User: My target is an antibiotic biosynthesis monooxygenase from an unclassified Herbaspirillum, and my binder is a 112-residue nanobody.

Target: MSSSSASSTSAVVFRVDKFVVPAASLDAFITRLRYVHAILVDLPGSVQRHILSQIGGDGEFNVVTFLEWADIDAMTAAVTHVQKRFAEDGFDPKKMVADLGIRADQGFYQKA

Starting nanobody: EVQLVESGGGLVQAGGSLRLSCVASGITIRNHAMAWYRQPPGNERDWVATILSDLGYYADSVKGRFTVSRDNAKNTLYLQMNSLEPEDTATYYCWDFLDYIWGQGTLVTVSS

Modelled complex:
């Protein structure tokens, strides 16, 4: 009679990254974000994915990515899968950010 | 310029203990989500433990035996490994979720 919901105390985790992206780099960056999000869409515990462009306001961040993970385990397990896909595809995200002149403010959040 | 350096690995008898260190330079890890992974010989890199804020999260295979912690004054992440078994033999890597970087790894060999 044991239920698979025994881990229901795990908290949802949000990864929210904010970027200052030079105008000349926007299309290339958004393309690469879509590539990364396509890898994530089928991973266990990947709940939501959004790539957001600024349409108003005076804030410096013109691109934001929003990831919701079902729990810490899901987010953590995804790392090795994602890194394997990056290696197979010859993708280096740190180099891309540097080459495109992007600044990032990255963080993890929970519901208040 | 951002670097993670693991140390503390070595040869240890089954049932023994080791403490691994991951010293960060070029960043302050105080608020970072960080993790330990391990790669057994001839196998894929597997998740071991994650620290988010003050809380540790663990793979089932190491729960109760391993503890992840952080010393902000030394800018160092630790993995305390107790009750080691031969299946814990692997190269151990630390990972920083915010900077997308790995360390070079430290080898742990557990003899029977």
């Amino acid at each position: 009679m044991s239920s698979s919901s025994a881990s229901s105390t795990s908290a949802v985790v949000f990864r929210v990254d904010k970027f200052v992206v030079p105008a000349a780099s926007l299309d290339a960056f958004i393309t690469r974000l879509r590539y990364v999000h396509a890898i994530l869409v089928d991973l266990p515990g990947s709940v939501q994915r959004h790539i957001l462009s600024q349409i108003g306001g005076d804030g410096e961040f013109n691109v934001v990515t929003f990831l919701e993970w079902a729990d810490i385990d899901a987010m953590t397990a995804a790392v090795t899968h994602v890194q394997k896909r990056f290696a197979e595809d010859g993708f280096d995200p740190k180099k891309m950010v540097a080459d495109l002149g992007i600044r990032a403010d990255q963080g993890f959040y929970q519901k208040a | 310029e951002v670097q993670l350096v693991e140390s503390g690995g070595g040869l240890v008898q089954a049932g023994g203990s080791l403490r691994l260190s991951c010293v960060a330079s070029g960043i302050t890890i105080r608020n970072h989500a960080m993790a330990w992974y391990r790669q057994p010989p001839g196998n894929e890199r597997d998740w071991v433990a994650t620290i988010l804020s003050d809380l540790g999260y663990y793979a089932d295979s190491v729960k109760g035996r391993f503890t992840v912690s952080r010393d902000n004054a030394k800018n160092t992440l630790y993995l305390q490994m107790n009750s080691l078994e031969p299946e814990d033999t692997a190269t151990y890597y630390c990972w920083d979720f915010l900077d997308y970087i790995w360390g070079q790894g430290t080898l742990v060999t557990v003899s029977s």

Where is the binding site?

Advisor: The modelled site combines a largely helical stretch of the target, from Ile72 to Lys94, with strand residues including Arg15, Gln106 and Phe108. Numbering is sequential along each chain, with no antibody scheme. Every structure and outcome here is computed, and none is measured.

User: The first round puts glutamate in place of the binder's Ile101, in CDR3. Is that an improvement over the start?

Advisor: No, predicted binding is on par, so the start remains the running best. Ile101 has no lasting contact with the target, whereas glutamate forms a salt bridge with target Lys94 and the pose shifts. The cost of pulling charges away from water may cancel the gain.

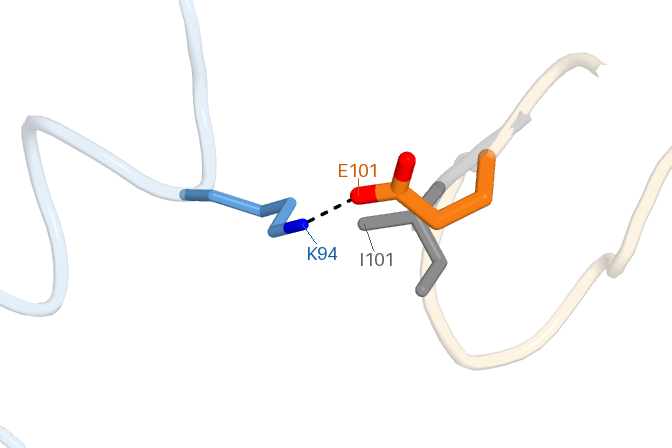
Glutamate (orange) in place of binder Ile101 (gray), with target Lys94 (blue). Each close-up shows one of several predicted models, with close polar atoms joined by dashes; only those that persist from model to model count as bonds in the text.

User: What affinity change is expected from tryptophan in place of Tyr57 in CDR2, together with glutamate in place of Asp99 in CDR3?

Advisor: A predicted increase, and both mutations enter the running best. Tyr57 rests on target Ile72; tryptophan keeps that contact, adds target Ser8 and Thr9, and hydrogen-bonds to the Ser8 backbone. Asp99 has no steady partner, while the longer glutamate makes a salt bridge with target Lys94.

The pose shifts too: binder Trp102 gains target Gln83, binder Tyr37 loses its hydrogen bond to the target's Thr76 backbone, and binder Trp47 leaves target Asp73. Neither mutation can take the credit alone.

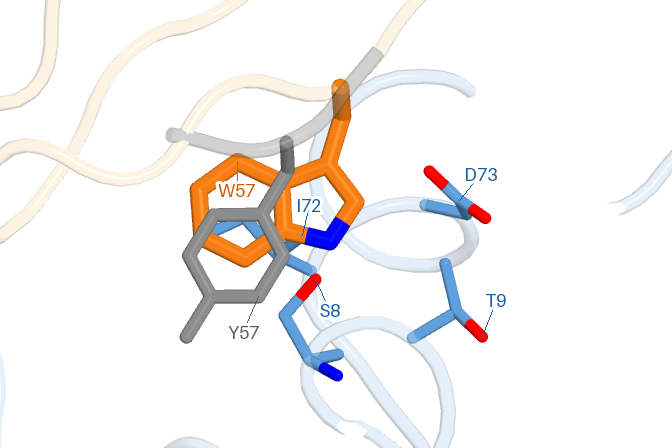
Tryptophan in place of Tyr57, with target Ser8, Thr9, Ile72 and Asp73.

User: With proline in place of Leu98 in CDR3, does binding go down?

Advisor: Yes, predicted binding drops sharply. Leucine lies against target Gln106 and Phe108, but the variant has no reliable pose. Proline restricts the backbone and may distort the loop.

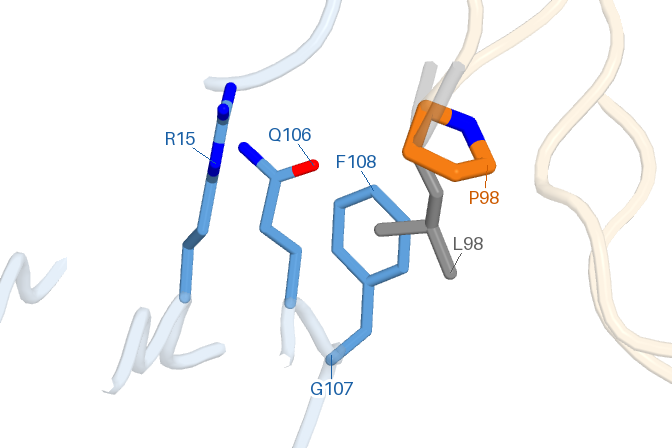
Proline in place of Leu98, with target Arg15, Gln106 and Phe108.

User: Classify methionine in place of binder Glu99 as affinity-enhancing, affinity-reducing or neutral.

Advisor: Strongly affinity-reducing, by prediction. Methionine still touches target Lys94 but cannot form glutamate's salt bridge, which suggests that the charge matters at this position.

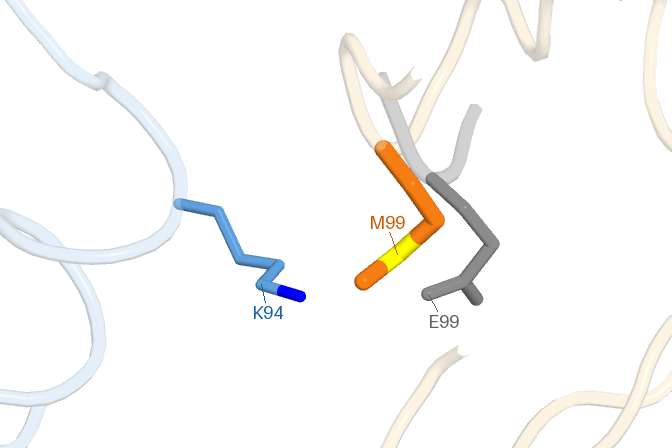
Methionine in place of Glu99, with target Lys94.

User: Does glutamine in place of Tyr100, in CDR3, improve on the running best?

Advisor: No, it is a large predicted step backward. Tyrosine sits against target Phe86 and Pro93, and with glutamine the binder cannot be placed confidently. A flexible amide is probably a poor substitute for a ring on that nonpolar surface.

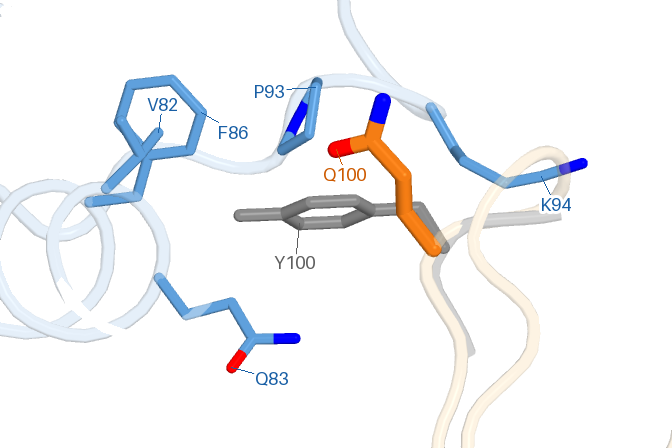
Glutamine in place of Tyr100, with target Phe86 and Pro93.

User: What is the expected affinity change for proline in place of binder Tyr100?

Advisor: A large predicted decrease, with no dependable pose. Proline likely cannot cover target Phe86 and Pro93 as tyrosine does, and it may also bend CDR3.

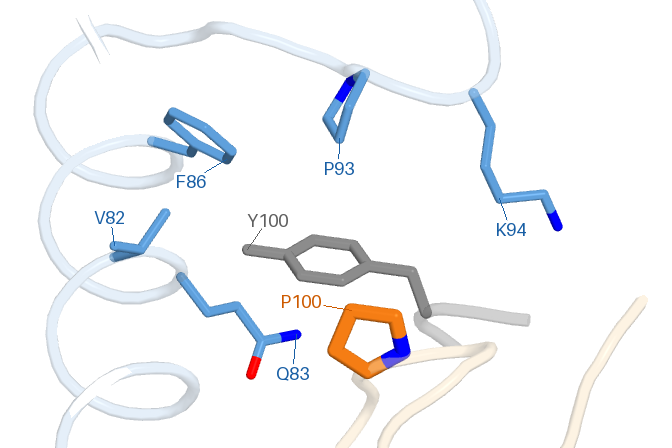
Proline in place of Tyr100, with target Phe86 and Pro93.

User: Does binding fall with phenylalanine in place of Ala33, in CDR1?

Advisor: Yes, it is predicted to fall. Alanine touches target Phe108, and phenylalanine also reaches Met75, Thr76 and Val79. The pose shifts, with binder Thr50 settling against target Thr76 and binder Phe97 losing target Met75. The new ring may compete for space that Phe97 already uses well.

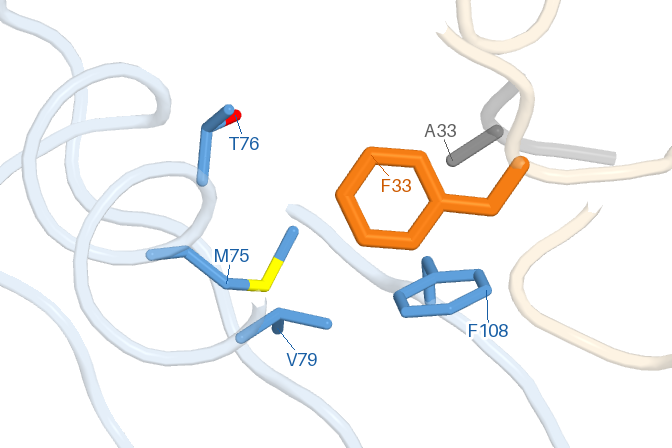
Phenylalanine in place of Ala33, with target Met75, Thr76, Val79 and Phe108.

User: Is tyrosine in place of Leu52, in CDR2, enhancing, reducing or neutral for affinity?

Advisor: Strongly reducing, in the prediction. Leucine contacts target Ile72 and Phe108, while the variant yields no trustworthy pose. A bulky ring with a polar tip may fit poorly between those hydrophobic residues.

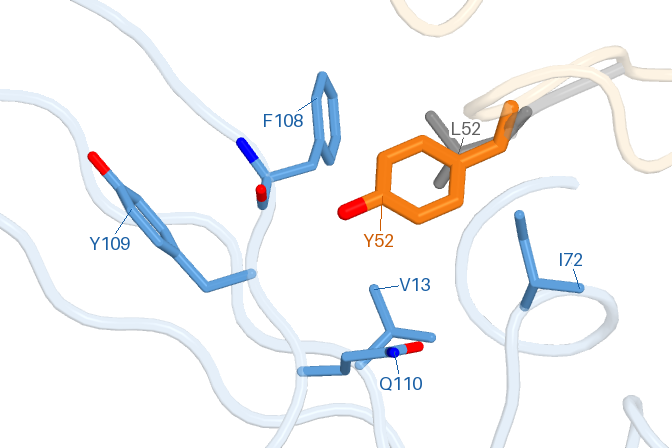
Tyrosine in place of Leu52, with target Val13, Ile72 and Phe108.

User: Is asparagine in place of Thr50, also in CDR2, an improvement?

Advisor: No, the prediction is a big step backward. Both side chains hydrogen-bond to target Thr76, though the pose shifts with asparagine. The contacts alone do not explain the loss.

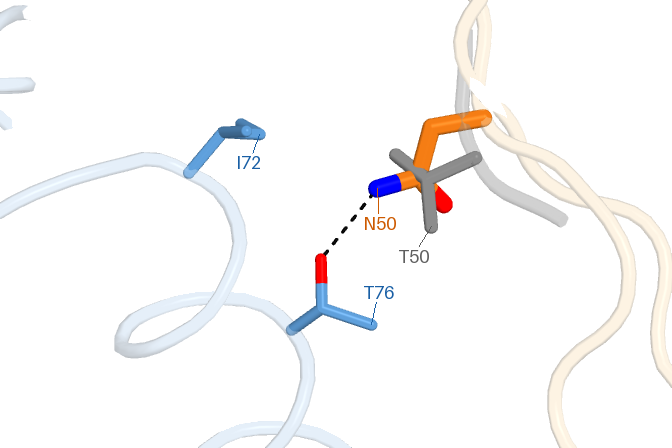
Asparagine in place of Thr50, with target Ile72 and Thr76.

User: How is affinity expected to change with arginine in place of binder Tyr100?

Advisor: It is expected to decrease greatly, and no convincing pose emerges. Arginine gives up the aromatic ring that meets target Phe86 and Pro93, and its charge may be unwelcome near target Lys94.

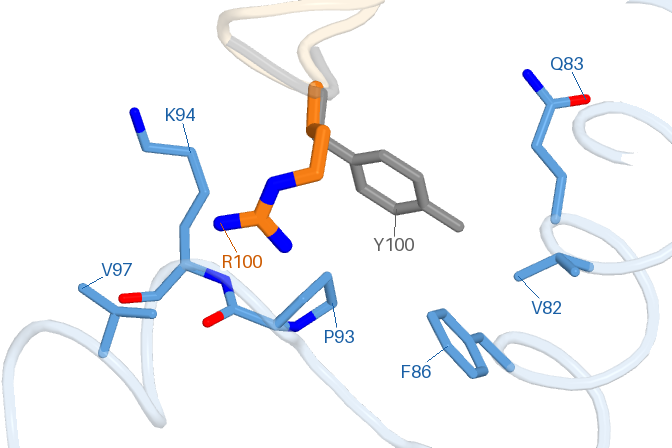
Arginine in place of Tyr100, laid onto the earlier design's pose, with target Phe86, Pro93 and Lys94.

User: After putting phenylalanine in place of binder Leu52, does binding go down?

Advisor: Yes, modelled binding goes far down. The ring keeps target Ile72 and Phe108 and adds Met75, while binder Phe97 gains target Phe108. These extra contacts do not account for the drop, although a shape mismatch is possible.

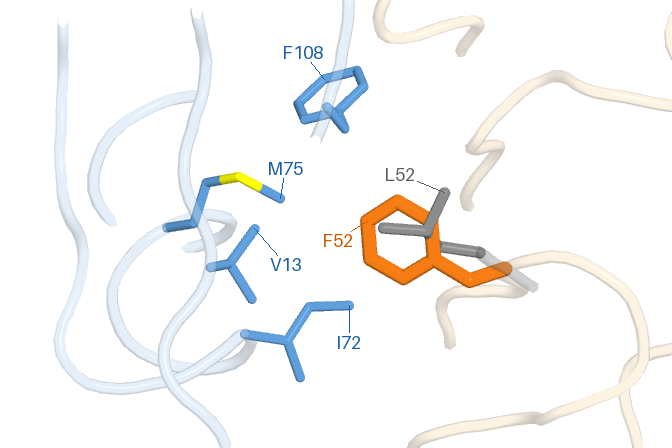
Phenylalanine in place of Leu52, with target Ile72, Met75 and Phe108.

User: How would you classify aspartate in place of binder Tyr100?

Advisor: As strongly affinity-reducing in the prediction, with the pose left uncertain. Since both charges fare badly here, losing the ring against target Phe86 and Pro93 is the likelier shared cause.

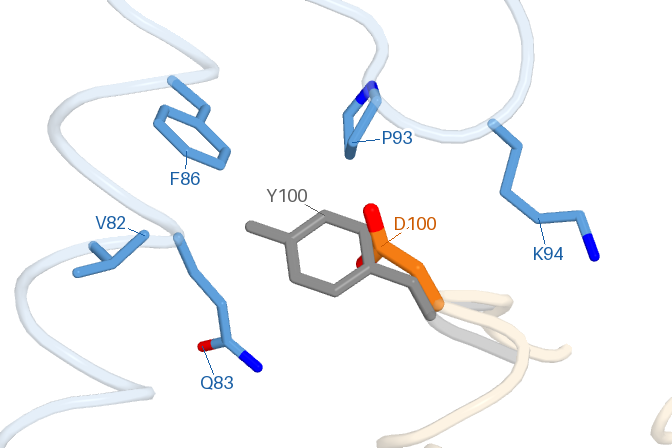
Aspartate in place of Tyr100, laid onto the earlier design's pose, with target Phe86, Pro93 and Lys94.

User: Is isoleucine in place of binder Leu98 an improvement over the running best?

Advisor: Yes, a predicted improvement, and the mutation is carried forward. Both residues lie against target Gln106 and Phe108, so the contacts offer no explanation. Isoleucine branches closer to the backbone and may fit better or steady the loop without proline's constraints.

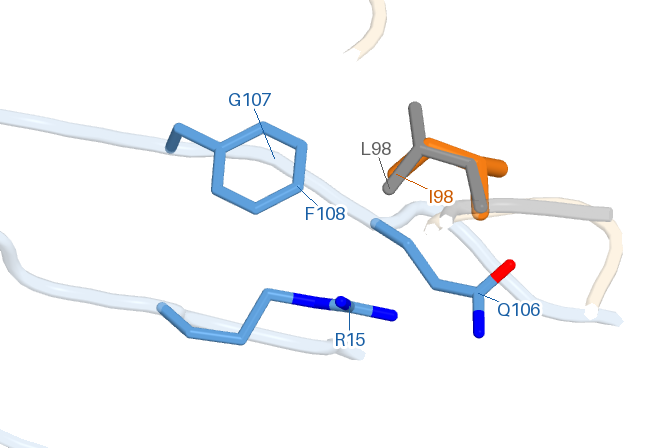
Isoleucine in place of Leu98, with target Arg15, Gln106 and Phe108.

User: What affinity change is expected for leucine in place of Phe97, in CDR3?

Advisor: A large computed decrease. Leucine keeps the backbone hydrogen bond to target Arg15 and the contact with Val79, but loses Met75 and Thr76. Binder Tyr37 also loses its hydrogen bond and packing with target Gln83. The smaller side chain apparently underfills the space against the helix.

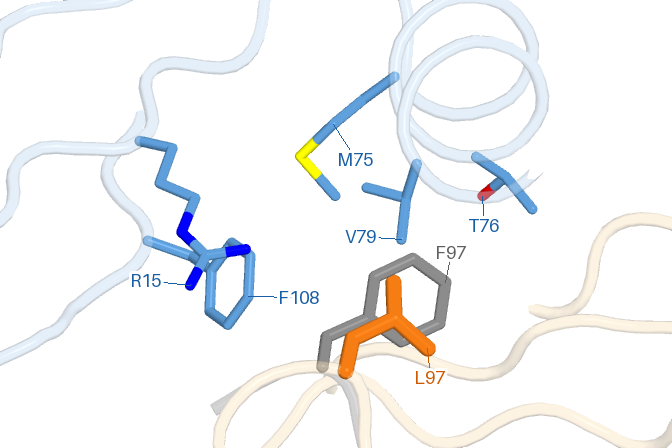
Leucine in place of Phe97, with target Arg15, Met75, Thr76 and Val79.

User: Does isoleucine in place of Trp95, in CDR3, lower binding?

Advisor: Yes, predicted binding falls steeply. Tryptophan covers target Val79 and Gln83, and the variant has no well-defined placement. Isoleucine is hydrophobic but probably too small to replace that broad ring.

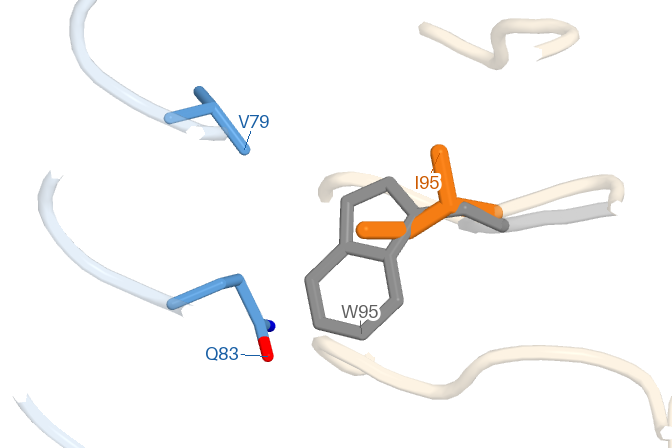
Isoleucine in place of Trp95, with target Val79 and Gln83.

User: Classify valine in place of binder Leu52: enhancing, reducing or neutral?

Advisor: Strongly reducing for predicted affinity, without a reliable pose. Valine may be too short to span target Ile72 and Phe108. Together with the aromatic variants, this suggests a narrow preference for leucine's size and shape.

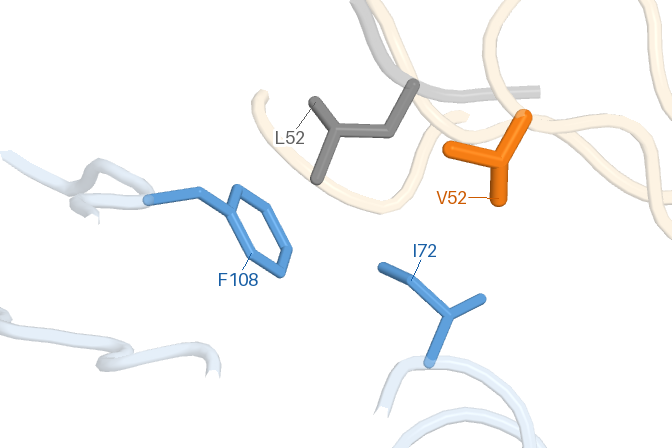
Valine in place of Leu52, with target Ile72 and Phe108.

User: This round puts tryptophan in place of binder Tyr100. Does it improve on the running best?

Advisor: Yes, it is a predicted improvement and becomes the running best. Tryptophan keeps tyrosine's contacts with target Phe86 and Pro93 and adds Val79, Val82, Gln83 and Lys94. This patch seems to reward a broad aromatic face, which every other replacement tried here lacks.

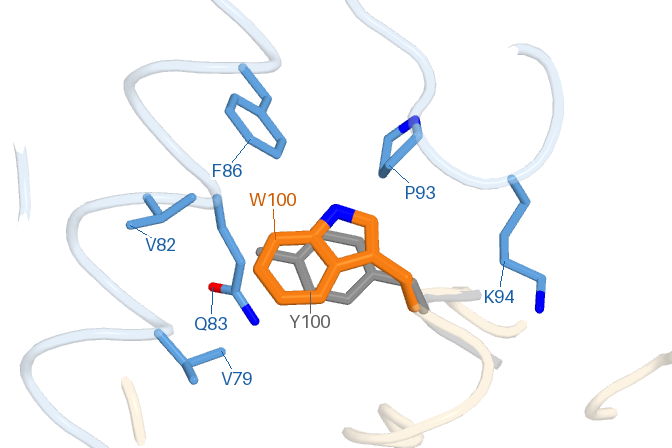
Tryptophan in place of Tyr100, with target Val79, Val82, Gln83, Phe86, Pro93 and Lys94.

User: Which design is best overall?

Advisor: The one carrying Trp57, Ile98, Glu99 and Trp100. Its predicted binding is far better than the starting nanobody's, and its interface is modelled with confidence.

Final nanobody: EVQLVESGGGLVQAGGSLRLSCVASGITIRNHAMAWYRQPPGNERDWVATILSDLGWYADSVKGRFTVSRDNAKNTLYLQMNSLEPEDTATYYCWDFIEWIWGQGTLVTVSS

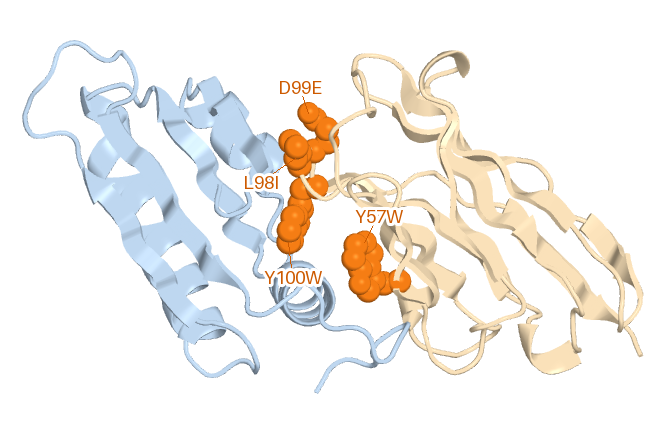
The final complex, with the target pale blue, the binder pale orange and side chains that differ from the start as orange spheres.

User: What does this target want from a binder?

Advisor: The predictions favor a CDR3 that lays large rings along the target's helices: Trp95 on Val79 and Gln83, Phe97 on Met75, Thr76 and Val79, and Trp100 around Phe86 and Pro93. They also favor isoleucine at binder position 98, against target Gln106 and Phe108, and glutamate at 99, paired with target Lys94. A salt bridge to that lysine from position 101 brings no clear gain.

Elsewhere in the binder, they favor small Ala33 beside target Phe108, Thr50 hydrogen-bonded to target Thr76, and Leu52 spanning target Ile72 and Phe108. Binder Trp57 retains only its Ile72 contact in the final model, and its own contribution is uncertain. The framework adds contacts that no round tests, including hydrogen bonds from Tyr37 to target Thr80 and Gln83 and a salt bridge from Glu44 to target Lys84.

The predictions disfavor proline at binder position 98, nonaromatic replacements at 95, 97 or 100, loss of the charge at 99, asparagine at 50 and a shorter side chain at 52. They also disfavor rings at 33 or 52, even when those rings touch more of the target.